# Mutations in a minibinder against a rubrerythrin diiron-binding domain protein

The target was a rubrerythrin diiron-binding domain-containing protein from Eubacteriales.

Target sequence: MNNDLTCSCSCTPDSTPTDTSPDFLYAHQSPYPPVCIKEQNPLYGRMMLDNMGGQESEMSTIGLYIYNSIFLTSDTARIAEIFKNISIVEMHHLKIFGQLADQLGESPRLWTHRQNRMFYWTAGYINYFTDLPKILLSALNGEKQAVRKYREQCQRIQDEDIQKCLKRIILDEELHIEILESLCKKYPI

Starting binder sequence: SEMLEEIKERIREERITIRELIELLREVFDEMDLDEEDRQFAQQFINVLRNREDELGPGAPVDEEMLEQLEFFFKAMGRDFFERFHDRLFDR

Computed backbone of the complex, before any changes:
Amino acid sequence: MNNDLTCSCSCTPDSTPTDTSPDFLYAHQSPYPPVCIKEQNPLYGRMMLDNMGGQESEMSTIGLYIYNSIFLTSDTARIAEIFKNISIVEMHHLKIFGQLADQLGESPRLWTHRQNRMFYWTAGYINYFTDLPKILLSALNGEKQAVRKYREQCQRIQDEDIQKCLKRIILDEELHIEILESLCKKYPI
Amino acid sequence: SEMLEEIKERIREERITIRELIELLREVFDEMDLDEEDRQFAQQFINVLRNREDELGPGAPVDEEMLEQLEFFFKAMGRDFFERFHDRLFDR
């Protein structure tokens, strides 16, 4: 917190602190279901780890959106705030997938199982774009891919408690898609 | 733009497939000396199209959602990429 002294000339005026409770604007209003499983299943556990910390994962989205929120300044400060608020919702998704992985018998670390090895999540999975159209389209495509992935998992997973979690998370991602589509259209070529 | 609408109409009329679109994009990509950011972005978009092809099956034509995404892609890649793609599409 900037105390008293020092803001350089680039600081914004002493506006009110930004509200950090954006979930109802960036999250569906229905509550998240209880995080539970019917029985342990190694395939489902690996899917939940991949959703959590794989290459195209909640953690990768969080890292990307935090970077976007820092990089976008001045005339795009509203877009930066949108990315920050979406990232907070994605942290709820990250926790849900971690809790599911834990219940399914996996250590809920940021790692994926490939063949016979575990690979930790890396910030190298993130593409750090600096051009607004690339930033927006990349985020939009990522949200669309997440929805497709989670829908496919709903078809493959026979545990309806896990399905409820996936379906609820999809509702949030669909809101993010709507937001990002509107931003892509507002900033035409 | 008028050129963009020409591209979209040609893709519709010829029922260009997702695979053919990927091939055209790669030809332009390979022809250009793209910087690292543009290269990563183009490869990411190509991966999006491959995932759609996997979902829809081989031979699936480009649909309207993909045409809209292609419009945004051209915006992000810039005029030179766009004009080269146009020339390739219309020289087929």

All structures and binding effects described here were predicted by computation, and none was measured experimentally.

## K75V

The starting binder served as the first working design. Its K75, on helix 4, lay against target Y187, P188 and I189 and hydrogen-bonded to the Y187 backbone. When K75V was evaluated, the variant was predicted to bind about as tightly as the working design.

Valine lost the hydrogen bond but packed against target P133 and I189, perhaps an even trade of polar for nonpolar contact. K75 was retained.

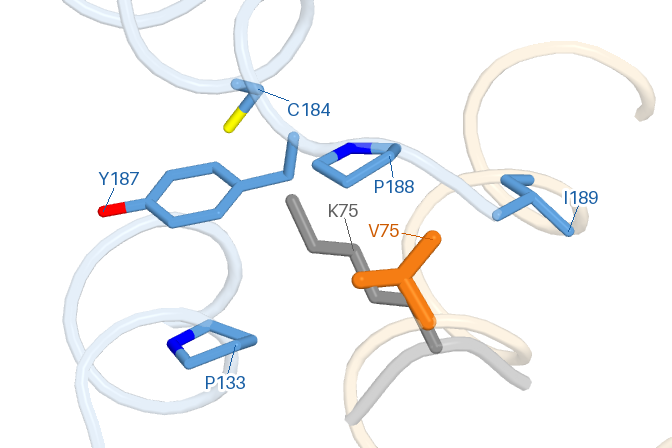
K75V near target P133, Y187, P188 and I189, with the old side chain in gray, the new one in orange and target residues in blue. Here and below, any dashes link polar atoms that lie close in one sampled model; some don't hold up in repeat predictions, and the text doesn't count them.

## K75E

K75E reversed the charge of the same lysine, which lay along target Y187 to I189. Predicted binding stayed roughly where it was.

Glutamate touched only target P188. With both valine and glutamate tolerated, neither the lysine's charge nor its hydrogen bond seemed essential. The working design was unchanged.

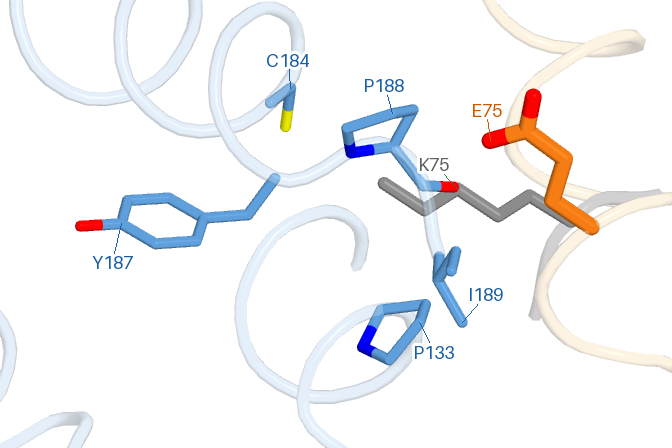
K75E beside target Y187, P188 and I189.

## M77D

Binder M77, on helix 4, only grazed target K134. Adding M77D was expected to make binding much weaker.

The variant could not be placed reliably on the target and was dropped. So marginal a contact did not explain the loss; the methionine may have supported the binder's own fold, which a charged residue poorly suited to helices could upset.

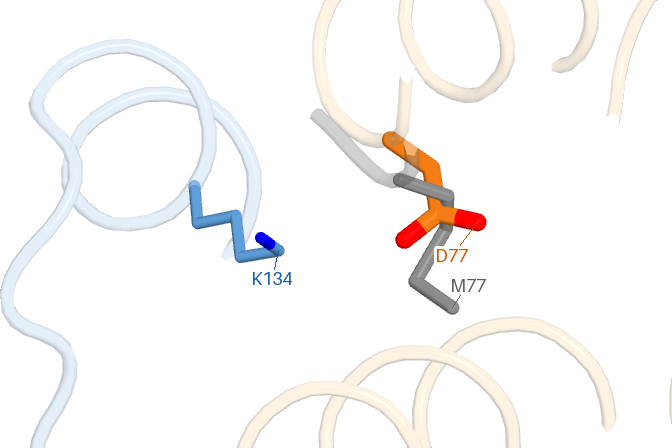
M77D with target K134.

## Q44Y

On helix 3, binder Q44 formed a hydrogen bond with target S138. With Q44Y made, binding was predicted to be better.

Tyrosine rested against target F129 and S138 and hydrogen-bonded to the S138 backbone, although binder V48 lost its contact with target N141. The ring probably helped by covering more surface while still offering a polar group. Q44Y entered the working design.

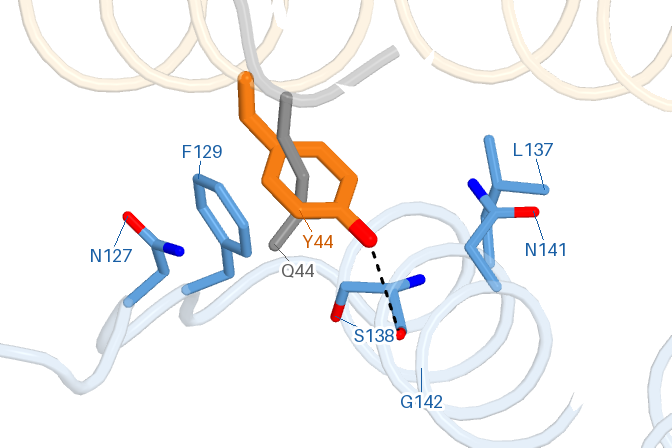
Q44Y among target F129, L137, S138 and N141.

## F41Y

Binder F41, on helix 3, nestled against target F129, K134 and L137. When F41Y was modelled, it came out far behind the working design.

Tyrosine kept the contacts with target F129 and K134 but lost L137. The added hydroxyl may have been too bulky or too polar for this site, since burying a hydroxyl without a partner is costly. F41 stayed.

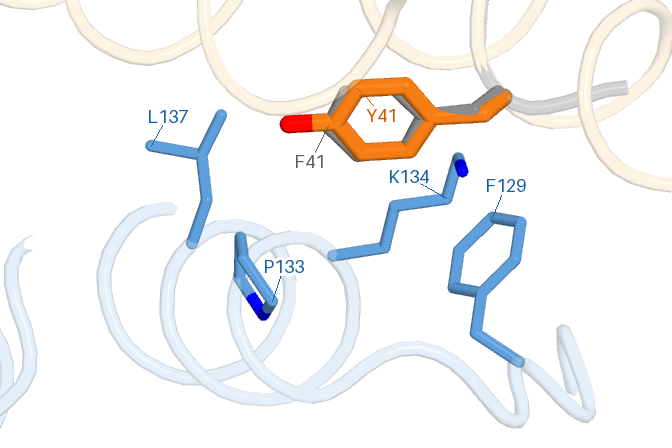
F41Y with target F129, K134 and L137.

## E37M

Binder E37, on helix 3, touched target F129, T130 and K134. It also hydrogen-bonded to the T130 side chain and to the backbone of T130 and D131. Evaluation of E37M gave a looser predicted binder than the working design.

Methionine still lay against target F129 and T130 but made none of the hydrogen bonds. This loop apparently rewarded a good hydrogen-bond acceptor over packing alone, and E37 was kept.

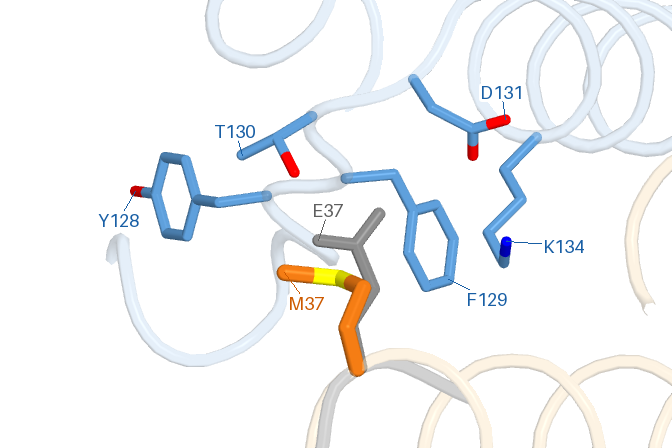
E37M beside target F129, T130, D131 and K134.

## D38Q

Binder D38, also on helix 3, formed a salt bridge with target K134. With D38Q, computed binding went down.

Neutral glutamine scarcely reached the lysine. Neighbouring binder E37 also lost its hydrogen bond to the target D131 backbone and sat near that residue's negative charge. The salt bridge may therefore have supplied both attraction and alignment. The mutation was set aside.

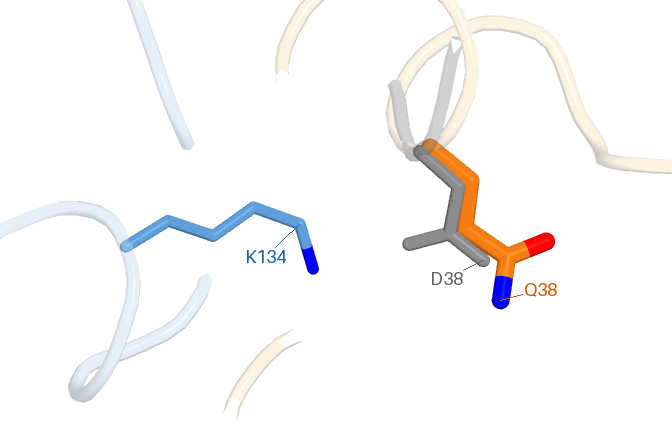
D38Q with target K134.

## D38K

D38K placed a positive charge where the binder's aspartate had paired with target K134. Adding it was expected to weaken binding greatly.

No dependable model of the complex emerged. Repulsion between the lysines would plausibly explain why reversing the charge cost more than removing it. D38 remained.

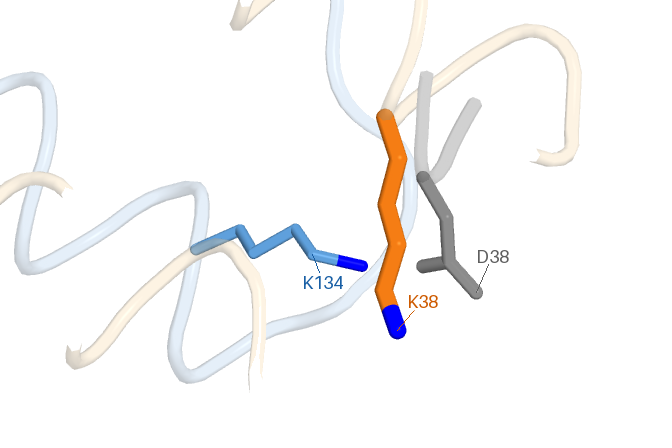
D38K with target K134.

## A76W

Binder A76, on helix 4, came close enough to hydrogen-bond to target K134 through its own backbone. Once A76W was made, predicted binding was far poorer.

Tryptophan met target F129 and K134, and the binder shifted. New contacts appeared, including a salt bridge from binder R52 to target E152, but binder F41 left target K134 and L137, and binder E37 stopped packing against target T130. The large ring probably pried apart a closely fitted region, and it was not adopted.

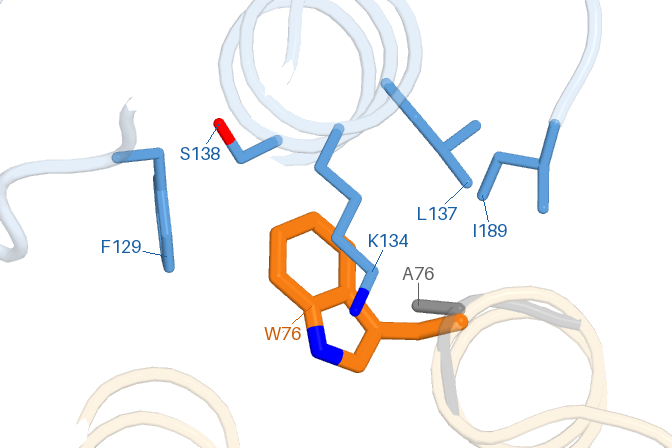
A76W near target F129, K134 and L137, with the old binder superimposed on the new pose.

## F45Y

Binder F45, on helix 3, made only glancing contact with target N141. Tested computationally, F45Y came out far ahead of the working design.

Tyrosine likewise only brushed N141, so its own contacts did not explain the gain. Elsewhere, binder E68 gained a salt bridge with target K185, binder F72 packed against that lysine, and binder K75 met target P188. The mutation may have subtly improved the seating of helix 4. The working design became Q44Y+F45Y.

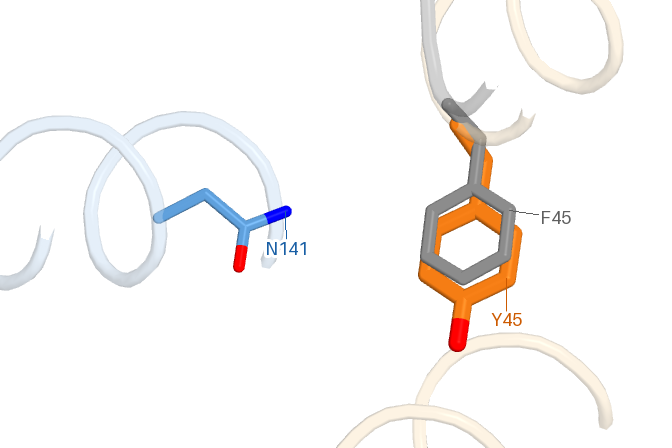
F45Y with target N141.

## F73T

Binder F73, on helix 4, was in faint contact with target L137. The variant evaluated was F73T, and it was predicted to bind much more loosely than the working design.

Threonine kept the same faint contact, leaving no explanation at the interface. A small, beta-branched residue may have left a cavity within the binder or weakened the helix. F73 was retained.

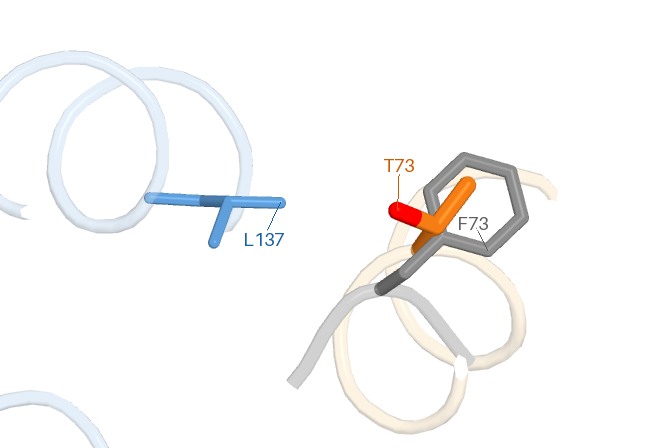
F73T with target L137.

## E65P

Binder E65, on helix 4, lay against target K144 and formed a salt bridge with it. Under E65P, predicted binding fell steeply.

Proline touched target R148 instead, and the binder moved. Binder E68 lost its salt bridge with target K185, and binder F72 parted from target L140. Proline has no charge and no backbone amide hydrogen, so it probably disturbed the helix as well as removing the ion pair. E65 stayed.

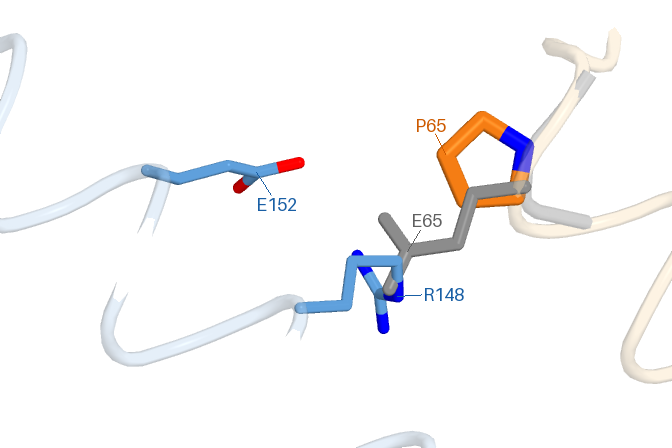
E65P near target R148 and E152, with the old binder superimposed on the new pose.

## R52D

Binder R52, on helix 3, rested against target R148 despite their shared positive charge. Adding R52D was predicted to make binding much weaker.

Aspartate did form a salt bridge with R148. However, binder E68 lost its bridge to target K185, and binder F72 exchanged target L140 for P133. Arginines can stack against each other, and the new ion pair may have been worth less than the packing and distant contacts it displaced. R52 was kept.

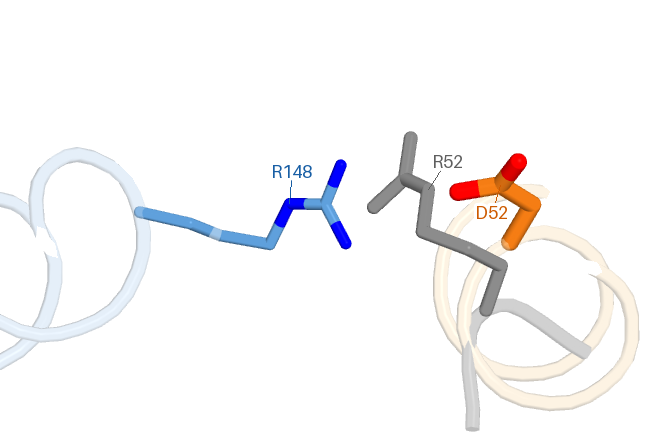
R52D with target R148.

## F41M

F41M replaced the binder ring that contacted target F129, K134 and L137 with a flexible nonpolar chain. With this mutation, binding was expected to be far poorer.

The binder took a different pose, in which methionine merely skimmed target N127 and F129. Together with F41Y, this suggested that the site needed both the shape and the nonpolar character of phenylalanine, which was retained.

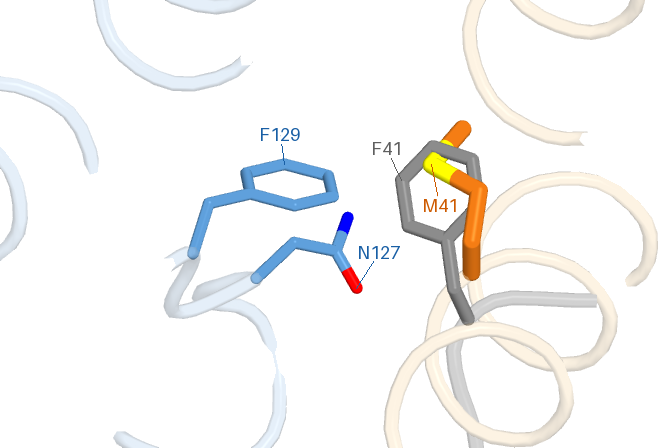
F41M near target N127 and F129, with the old binder superimposed on the new pose.

## Q69N

Binder Q69, on helix 4, hydrogen-bonded to target N141. In the predictions, Q69N came out ahead of the working design.

Asparagine preserved that bond with a shorter side chain. Binder Y45 now packed against target L137, and binder K75 gained hydrogen bonds to the backbone of target C184 and Y187. The shorter amide may have let the surfaces settle closer together. The working design became Q44Y+F45Y+Q69N.

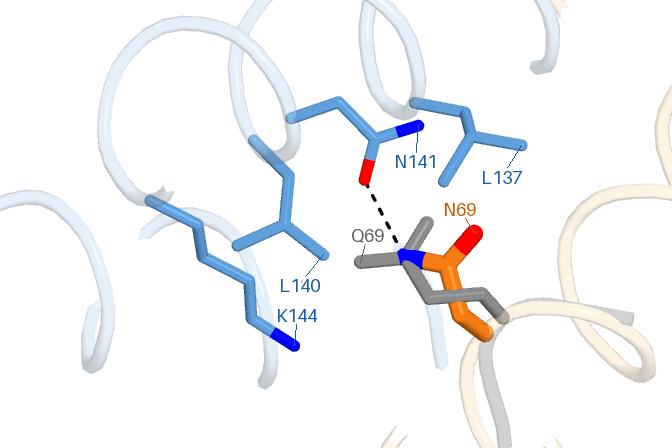
Q69N among target L137, L140, N141 and K144.

## L4I

Binder L4, on helix 1, leaned against target I189. On evaluation, L4I gave a binder predicted to be about as tight as the working design.

Isoleucine made no consistent target contact, and binder K75 lost its hydrogen bonds to the backbone of target C184, K185 and Y187. These interactions seemed to contribute little, in keeping with the tolerance at position 75. L4 stayed.

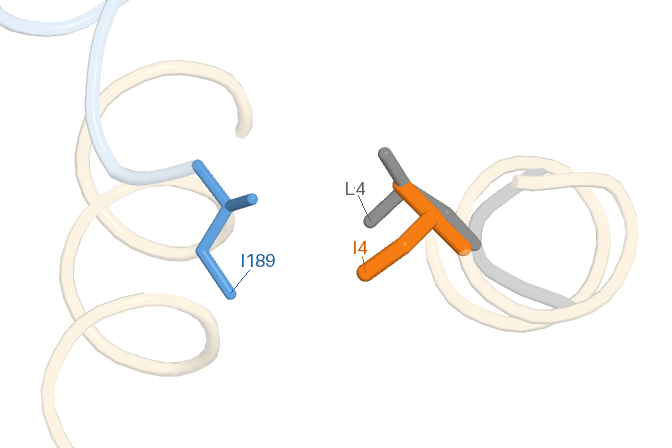
L4I with target I189.

## Y44W

Binder Y44 covered target F129 and S138 and hydrogen-bonded to the S138 backbone. With Y44W, computed binding held about steady.

Tryptophan spread across target F129, L137, S138 and N141 but lacked that hydrogen bond, and binder K75 lost its bonds to the target backbone. Broader packing may have offset the polar losses. The working design kept tyrosine.

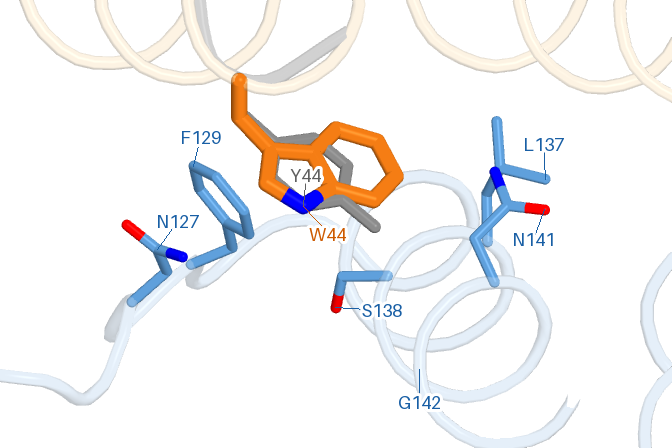
Y44W among target F129, L137, S138 and N141.

## Y44N

Y44N exchanged the binder ring lying on target F129 and S138 for a small amide. Adding it was expected to make binding weaker.

The binder adopted another pose, with N44 hydrogen-bonding to target Q55, N127 and the backbone of G124 and Y125, and packing against Y125. These bonds apparently could not replace an aromatic ring, consistent with tyrosine's earlier advantage over glutamine. The mutation was not kept.

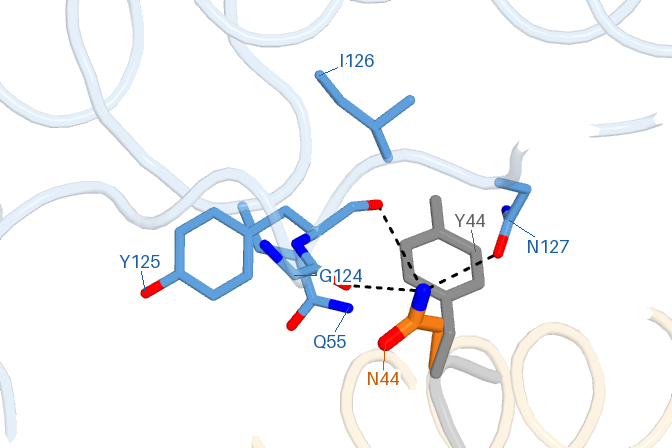
Y44N near target Q55, G124, Y125 and N127, with the old binder superimposed on the new pose.

## The final design

The best design overall was Q44Y+F45Y+Q69N. It was predicted to bind far better than the starting binder, and its interface was modelled with confidence.

Final binder sequence: SEMLEEIKERIREERITIRELIELLREVFDEMDLDEEDRQFAQYYINVLRNREDELGPGAPVDEEMLENLEFFFKAMGRDFFERFHDRLFDR

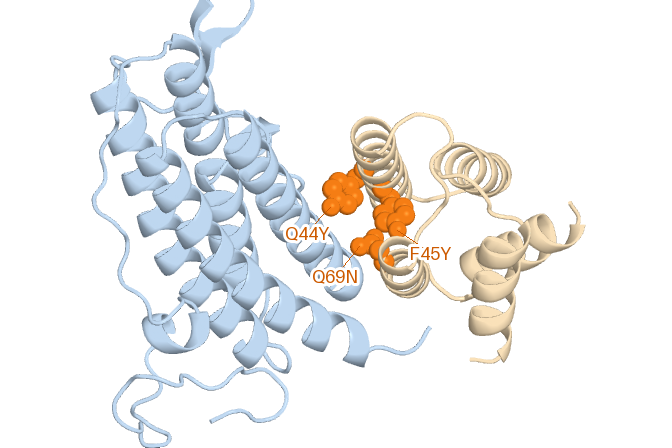
The final complex, with the target in pale blue, the binder in pale orange and the side chains changed by Q44Y+F45Y+Q69N as orange spheres.

## What the predictions favored

Binder helices 3 and 4 carried most of the interface. Around target F129, L137 and S138, the predictions favored phenylalanine at binder position 41, tyrosine or tryptophan at 44, and tyrosine at 45. The preferred polar residues were glutamate at 37 for the target's T130 and D131 loop, aspartate at 38 for target K134, and asparagine at 69 for target N141. Binder F72 also packed along the target helices, though it was never varied. Binder positions 4 and 75, near the target's C terminus, tolerated the substitutions tried.

The predictions also favored keeping a small residue at binder position 76, glutamate over proline at 65, and arginine over aspartate at 52, despite the nearby positive charge. They argued against removing the acids at 37 and 38, altering the ring at 41, or putting small polar residues in place of binder F73 and M77, even though these hardly reached the target.